User: The target is a CopC domain-containing protein from a Thermoleophilia bacterium, possibly just one domain of it.

Target sequence: MRTRIGVMAAGAALAALPSSGWSATRVHITHLRVIASDTRRPAKAPLDRRRAYSYMVRYRISGPGALRVRRRALVRTLAGTVMARIVPPVEHDEAGSYFASARIPIGRHDPRGIYVLRYVIQVHDRAGHTHRAVRAIRLRFR

Starting minibinder: MIFYIKEEDFELLNAFLSESKKFHRFKIDKDGRLEVSAEELKKLSKKKREYFLSKIKGRIVSFEEE

Where do they meet?

Model: The binder's second strand pairs with a target strand, its His24, Phe26 and Ile28 making backbone hydrogen bonds to the target's Ser101, Phe99 and Ser97. The binder's first helix lies alongside. All structures here are computed, as is every judgment of whether an edit helps binding, harms it or leaves it alone; nothing is measured.

User: If the first round makes Glu7→Leu, Ala15→Trp and Ser20→Trp in the binder, would you call the result stronger or weaker?

Model: Neither; predicted binding is comparable, so the starting design stays. Position 7, in the first helix, trades a salt bridge with the target's Arg58 for packing against Arg58 and Phe99. Neither tryptophan finds a steady contact, and the pose shifts.

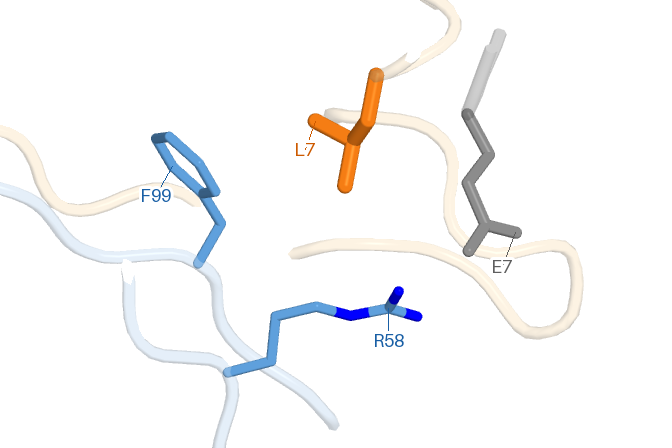
Glu7→Leu beside the target's Arg58 and Phe99, with the old side chain gray, the new one orange and target residues blue. These views use one predicted model apiece and draw its polar contacts as dashes; the description keeps to bonds found in a majority of the models.

User: Verdict on Glu19→Tyr with Ile28→Gln?

Model: Detrimental in the prediction, so both are dropped. Tyr19, in the first helix, reaches the target's Ser37. Gln28 keeps the strand pairing and hydrogen-bonds to the target's Arg58, but loses contact with Tyr98. A polar group may suit this aromatic patch poorly, though either edit could be responsible.

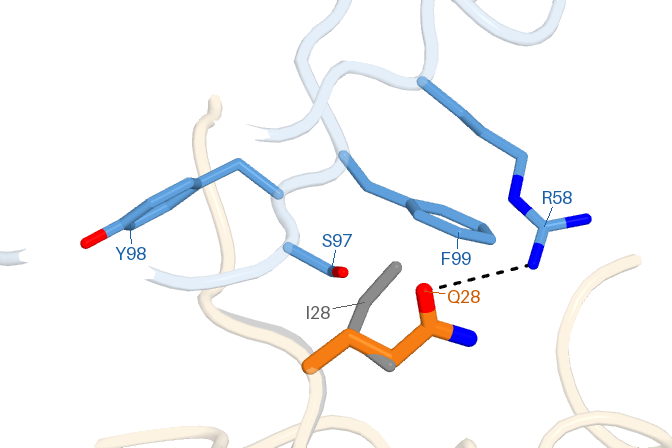
Ile28→Gln with the target's Arg58, Ser97, Tyr98 and Phe99.

User: How would binding shift with Leu12→Glu?

Model: It is predicted to weaken, and Leu12 stays. This helix position goes from no steady target contact to a salt bridge with the target's Arg40, which doesn't explain the decline. The backbone hydrogen bond from the binder's Leu17 to the target's Ser54 disappears, but it also did in the neutral first round.

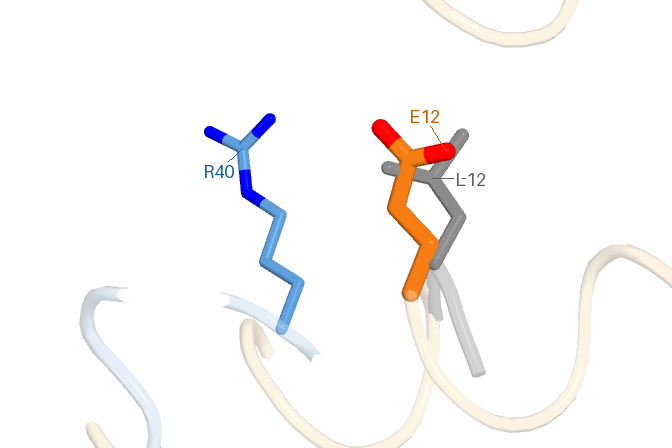
Leu12→Glu beside the target's Arg40.

User: With Arg25→Val and Leu34→Arg, is the binder stronger or weaker?

Model: Weaker, as modelled, so neither is kept. Arg25, on the pairing strand, forms salt bridges with the target's Glu91 and Asp93, whereas valine only rests against Arg71. On the third strand, Arg34 loses leucine's contact with the target's Phe99. Either loss could account for the result.

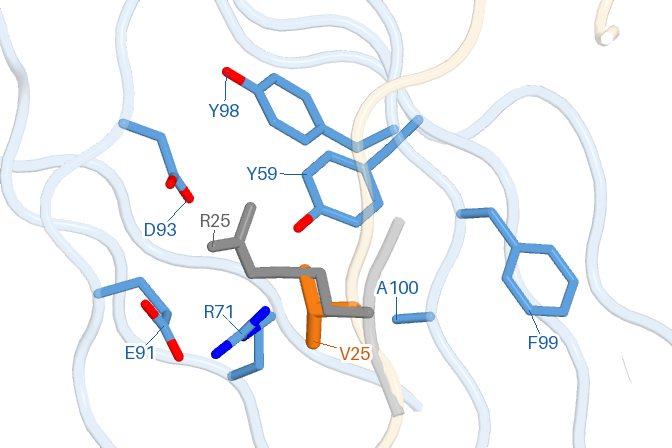
Arg25→Val near the target's Arg71, Glu91 and Asp93.

User: Your verdict on Phe26→Arg?

Model: Predicted to be detrimental, and discarded. The backbone still pairs with the target's Phe99, but the side chain no longer packs against it. A flexible, charged residue is probably a poor substitute for a ring here.

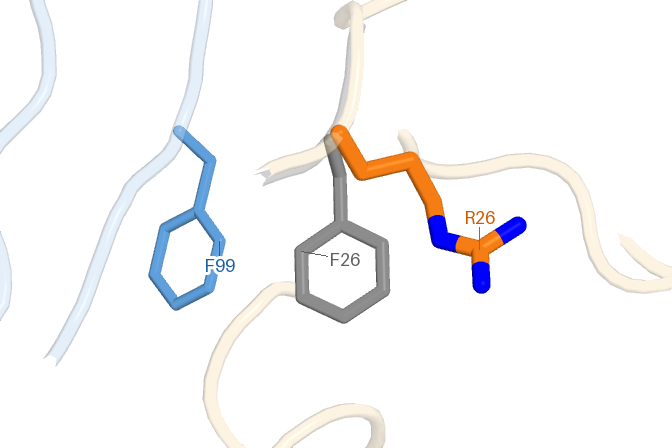
Phe26→Arg next to the target's Phe99.

User: What happens to binding if the binder takes on Glu11→Pro?

Model: It is expected to strengthen, making this the best design so far. Glu11 only grazes the target's Arg40, and proline has no steady contact. Further along the helix, though, Leu17 now meets the target's Phe99 and Ser101, and Ser18 meets Ile35. Proline restricts the backbone, so it may help by reseating the helix.

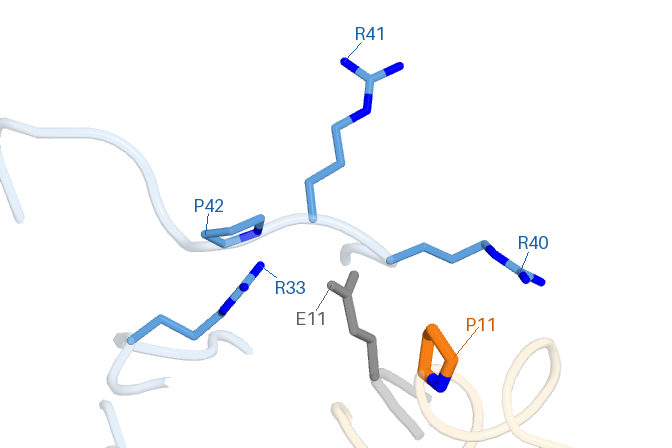
Glu11→Pro near the target's Arg33, Arg40, Arg41 and Pro42.

User: Add Asn14→Val, Phe16→Leu and His24→Phe to that. Stronger or weaker?

Model: Stronger by prediction, and all three carry forward. On the helix, Asn14 touches only the target's Ile35, while valine nestles among Ile35, Met56, Phe99 and Ser101, a largely nonpolar patch. Leu16 just brushes Arg40, and Phe24 adds packing to its backbone bond with Ser101.

Elsewhere, the binder's Leu12 and Tyr51 engage Arg40, while Leu17 loses contacts. Val14 is a plausible contributor, but the edits' effects can't be separated.

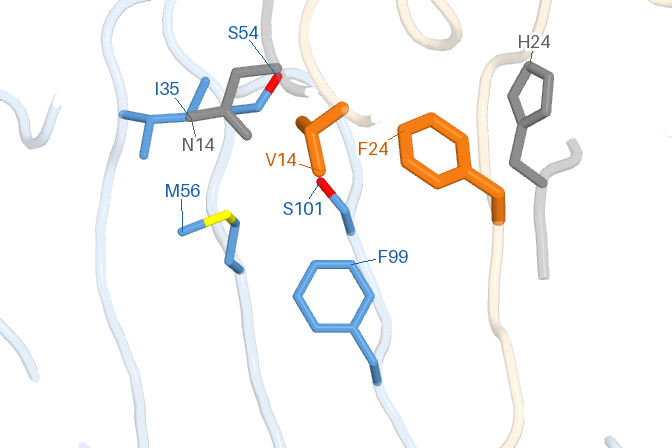
Asn14→Val and His24→Phe with the target's Ile35, Met56, Phe99 and Ser101, the old binder laid onto the new pose.

User: Verdict on Ala15→Arg?

Model: Detrimental, according to the prediction, so Ala15 stays. Alanine now sits against the target's Ser37. Arginine hydrogen-bonds to that residue's backbone and reaches Asp38, but brings positive charge close to Arg40. Repulsion may outweigh the gains, and the binder's Phe23 also loses touch with the target's Ile86.

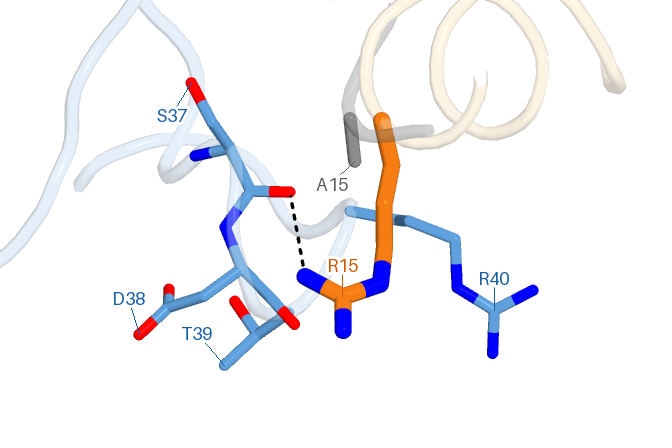
Ala15→Arg beside the target's Ser37, Asp38, Thr39 and Arg40.

User: How would binding respond to Lys55→Glu?

Model: It is predicted to strengthen, and this becomes the best design so far. Lys55, in the third helix, has no steady target contact, whereas glutamate forms a salt bridge with the target's Arg40. The binder's Ser18 also gains hydrogen bonds to Ser37 and Arg103, though Pro11 and Phe24 lose some packing. Charge pairing probably helps, but Glu12 reached the same arginine without benefit, so placement seems to matter.

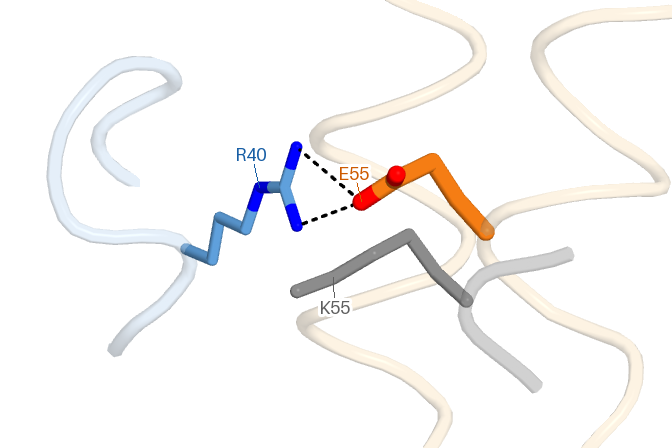
Lys55→Glu and the target's Arg40, the old binder laid onto the new pose.

User: Would Phe23→Pro with Arg25→Lys make a stronger or weaker binder?

Model: A stronger one, as computed, and both join the best design so far. In the loop before the pairing strand, Pro23 covers less of the target than phenylalanine but keeps Ile86 and Pro88. Lys25 retains the salt bridges to Glu91 and Asp93 and packs against Tyr98 and Arg71, without arginine's close like-charge approach to the latter. A stiffer loop or reduced repulsion could each explain the gain.

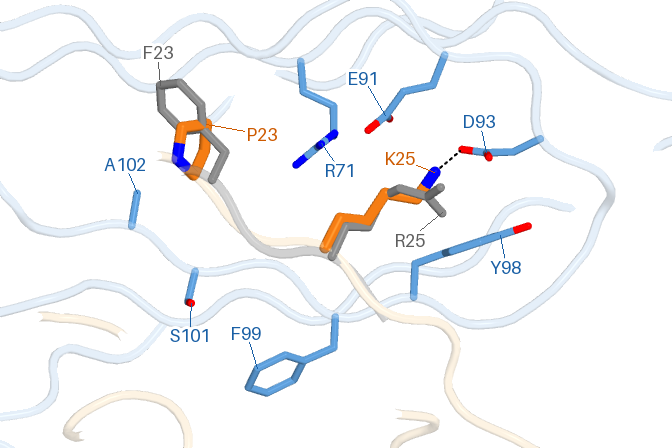
Arg25→Lys and Phe23→Pro, with the target's Arg71, Glu91, Asp93, Tyr98 and Ala102.

User: What is the verdict on Ser18→Gly?

Model: Neutral in the prediction, so Ser18 stays. Glycine gives up the hydrogen bond to the target's Ser37 but keeps the backbone bond to Arg103. The serine hydroxyl appears dispensable.

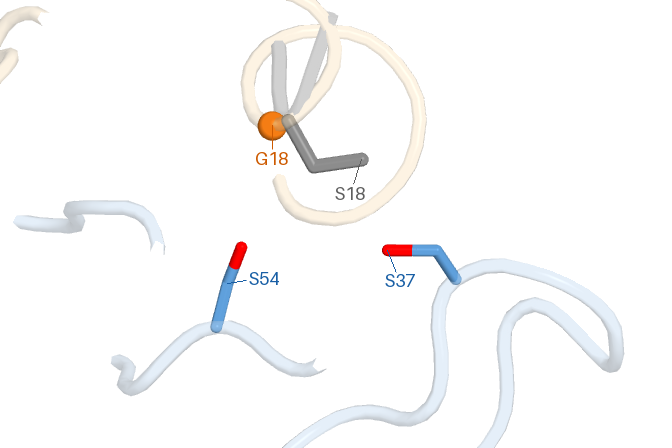
Ser18→Gly near the target's Ser37 and Ser54.

User: How would binding shift with Phe24→Leu?

Model: It is predicted to weaken sharply, and Phe24 stays. Both residues make the same backbone bond to the target's Ser101, so the contacts don't explain the drop. Perhaps a flat ring, which the original histidine also has, supports this strand in a way leucine cannot.

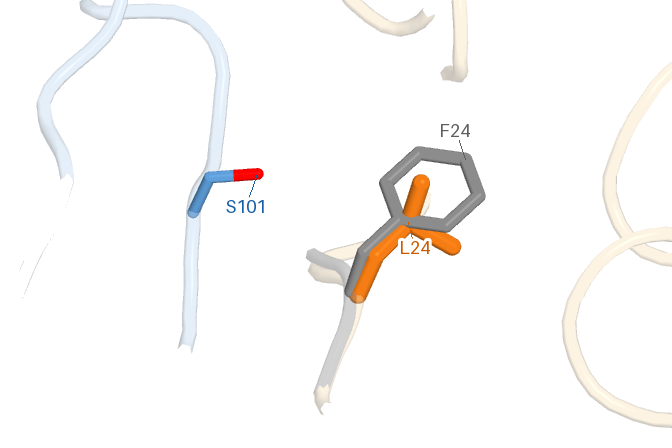
Phe24→Leu beside the target's Ser101.

User: Is the binder stronger or weaker with Ile28→Val?

Model: Neither; modelled binding is comparable, and Ile28 is retained. The shorter valine no longer reaches the target's Arg58, but still pairs with Ser97 and packs against Ser97, Tyr98 and Phe99. Both side chains are branched, nonpolar and comfortable in strands, which may be enough here.

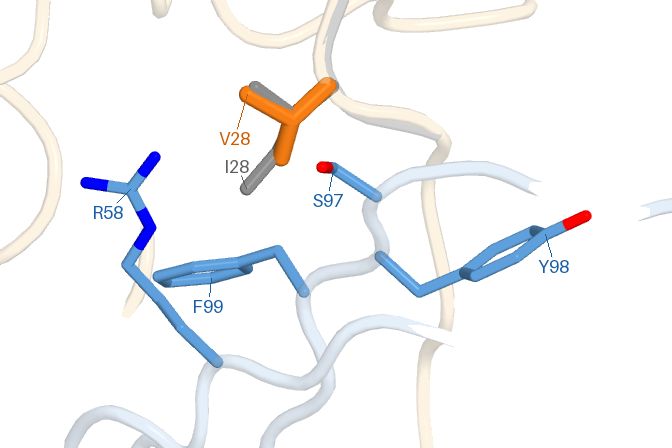
Ile28→Val with the target's Arg58, Ser97, Tyr98 and Phe99.

User: Verdict on Asp31→Asn?

Model: Predicted to be neutral, and not adopted. This loop position has no steady target contact with either residue, so removing its charge probably matters little.

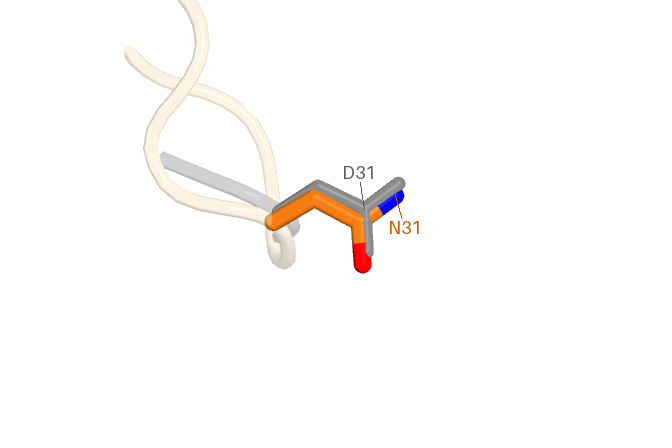
Asp31→Asn, with no target residue close enough to draw.

User: What would Phe26→Trp do to binding?

Model: It is expected to weaken it, so Phe26 stays. In the best design so far, Phe26 holds the target's Phe99 only through the backbone. Tryptophan adds side-chain packing, so contacts alone don't account for the decline. Since arginine also fares worse, phenylalanine's size and shape may fit this spot particularly well.

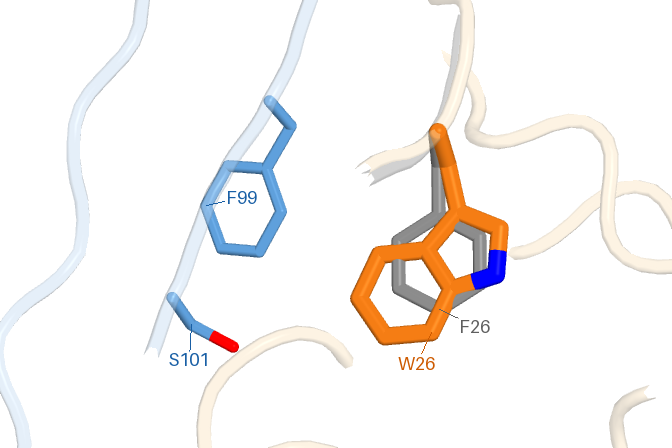
Phe26→Trp near the target's Phe99 and Ser101.

User: And Leu34→Val, stronger or weaker?

Model: Neither, by prediction, and Leu34 remains. Valine still touches the target's Phe99, suggesting that a smaller nonpolar residue suffices. The binder's Phe10 and Leu13 pick up contacts with Arg58 and Phe99 respectively, while Pro23 loses Ile86.

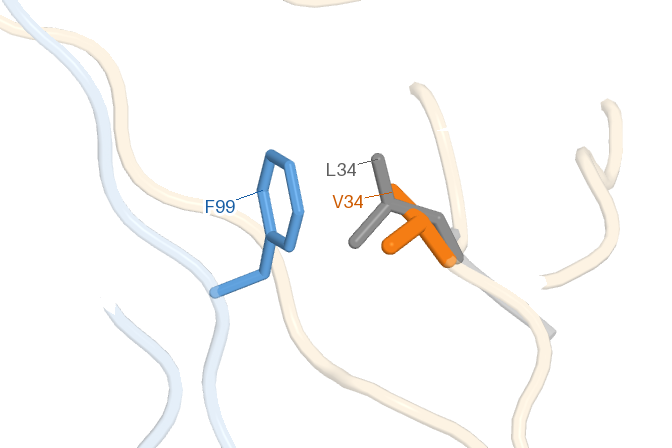
Leu34→Val beside the target's Phe99.

User: Verdict on Ala15→Asn, Leu16→His and Ile28→Trp together?

Model: Strongly detrimental in the prediction, and none is kept. Asn15 still meets the target's Arg40 but loses Ser37, His16 has no steady contact, and Trp28 keeps isoleucine's partners. The helix loosens, with Leu12, Val14 and Ser18 parting from the target's Arg40, Ile35 and Ser37 respectively. The binder's Lys21 also nears the like-charged Arg103. Extra bulk at 15 or 28 may displace the helix, but no single edit can be blamed.

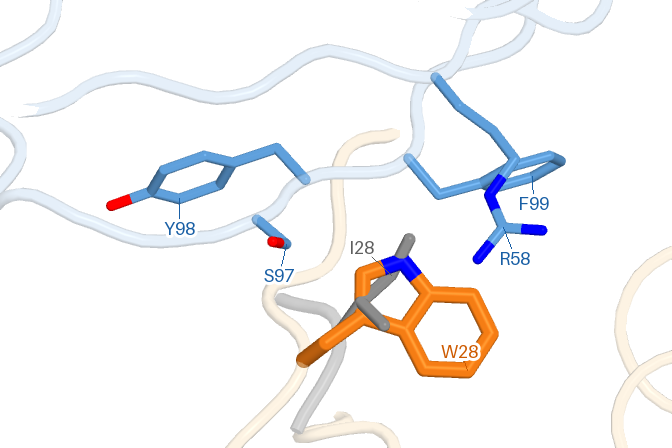
Ile28→Trp with the target's Arg58, Ser97, Tyr98 and Phe99.

User: How would binding shift with Ser18→Gly plus Lys48→Glu?

Model: It is predicted to stay about the same, so the best design so far stands. Gly18 again loses the target's Ser37 and keeps Arg103. Position 48, in the third helix, has no steady target contact with either charge. Unlike Glu55, this glutamate finds no partner, which may be why it adds nothing.

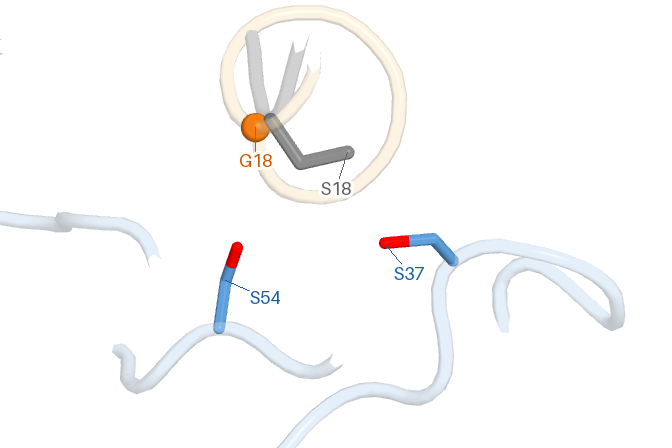
Ser18→Gly with the target's Ser37 and Ser54.

User: Which design is best overall?

Model: The one carrying Glu11→Pro, Asn14→Val, Phe16→Leu, Phe23→Pro, His24→Phe, Arg25→Lys and Lys55→Glu. It is predicted to bind far better than the start, with a confidently modelled interface.

Final sequence: MIFYIKEEDFPLLVALLSESKKPFKFKIDKDGRLEVSAEELKKLSKKKREYFLSEIKGRIVSFEEE

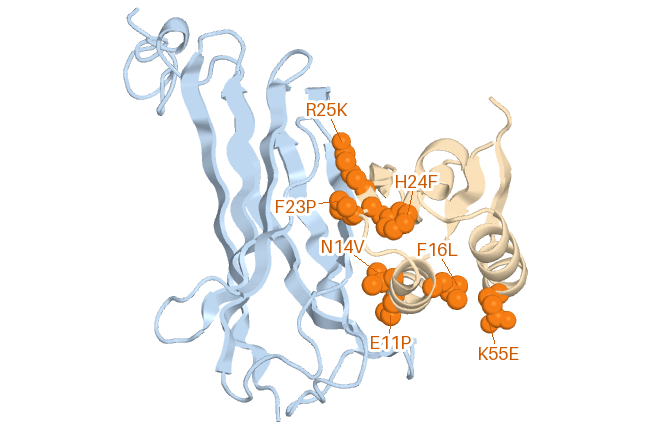
The whole final complex, with the target pale blue, the binder pale orange and side chains that differ from the start as orange spheres.

User: So what does this target want from a binder?

Model: The predictions favor a strand that pairs binder positions 24, 26 and 28 with the target's Ser101, Phe99 and Ser97. They prefer phenylalanine at 24 and 26, and accept isoleucine or valine at 28. Leucine or valine at 34 adds nonpolar cover over the target's Phe99.

The best design also sets Val14 among the target's Ile35, Met56 and Phe99, and Pro23 against Ile86 and Pro88, though each arrived with other edits. Pro11 is favored in its own right, as is alanine over arginine at 15.

Charge is favored where it meets a well-placed partner, especially Glu55 with the target's Arg40. The best design also pairs Lys25 with the target's Glu91 and Asp93, and Glu7 with Arg58. Positions 18, 31 and 48 tolerate the changes tried.

The predictions argue against leucine at 24, arginine or tryptophan at 26, glutamate at 12 and positive charge beside the target's Arg40. Less certainly, they discourage giving up the salt bridges at 25, putting a charge at 34, or placing a polar or bulky residue at 28.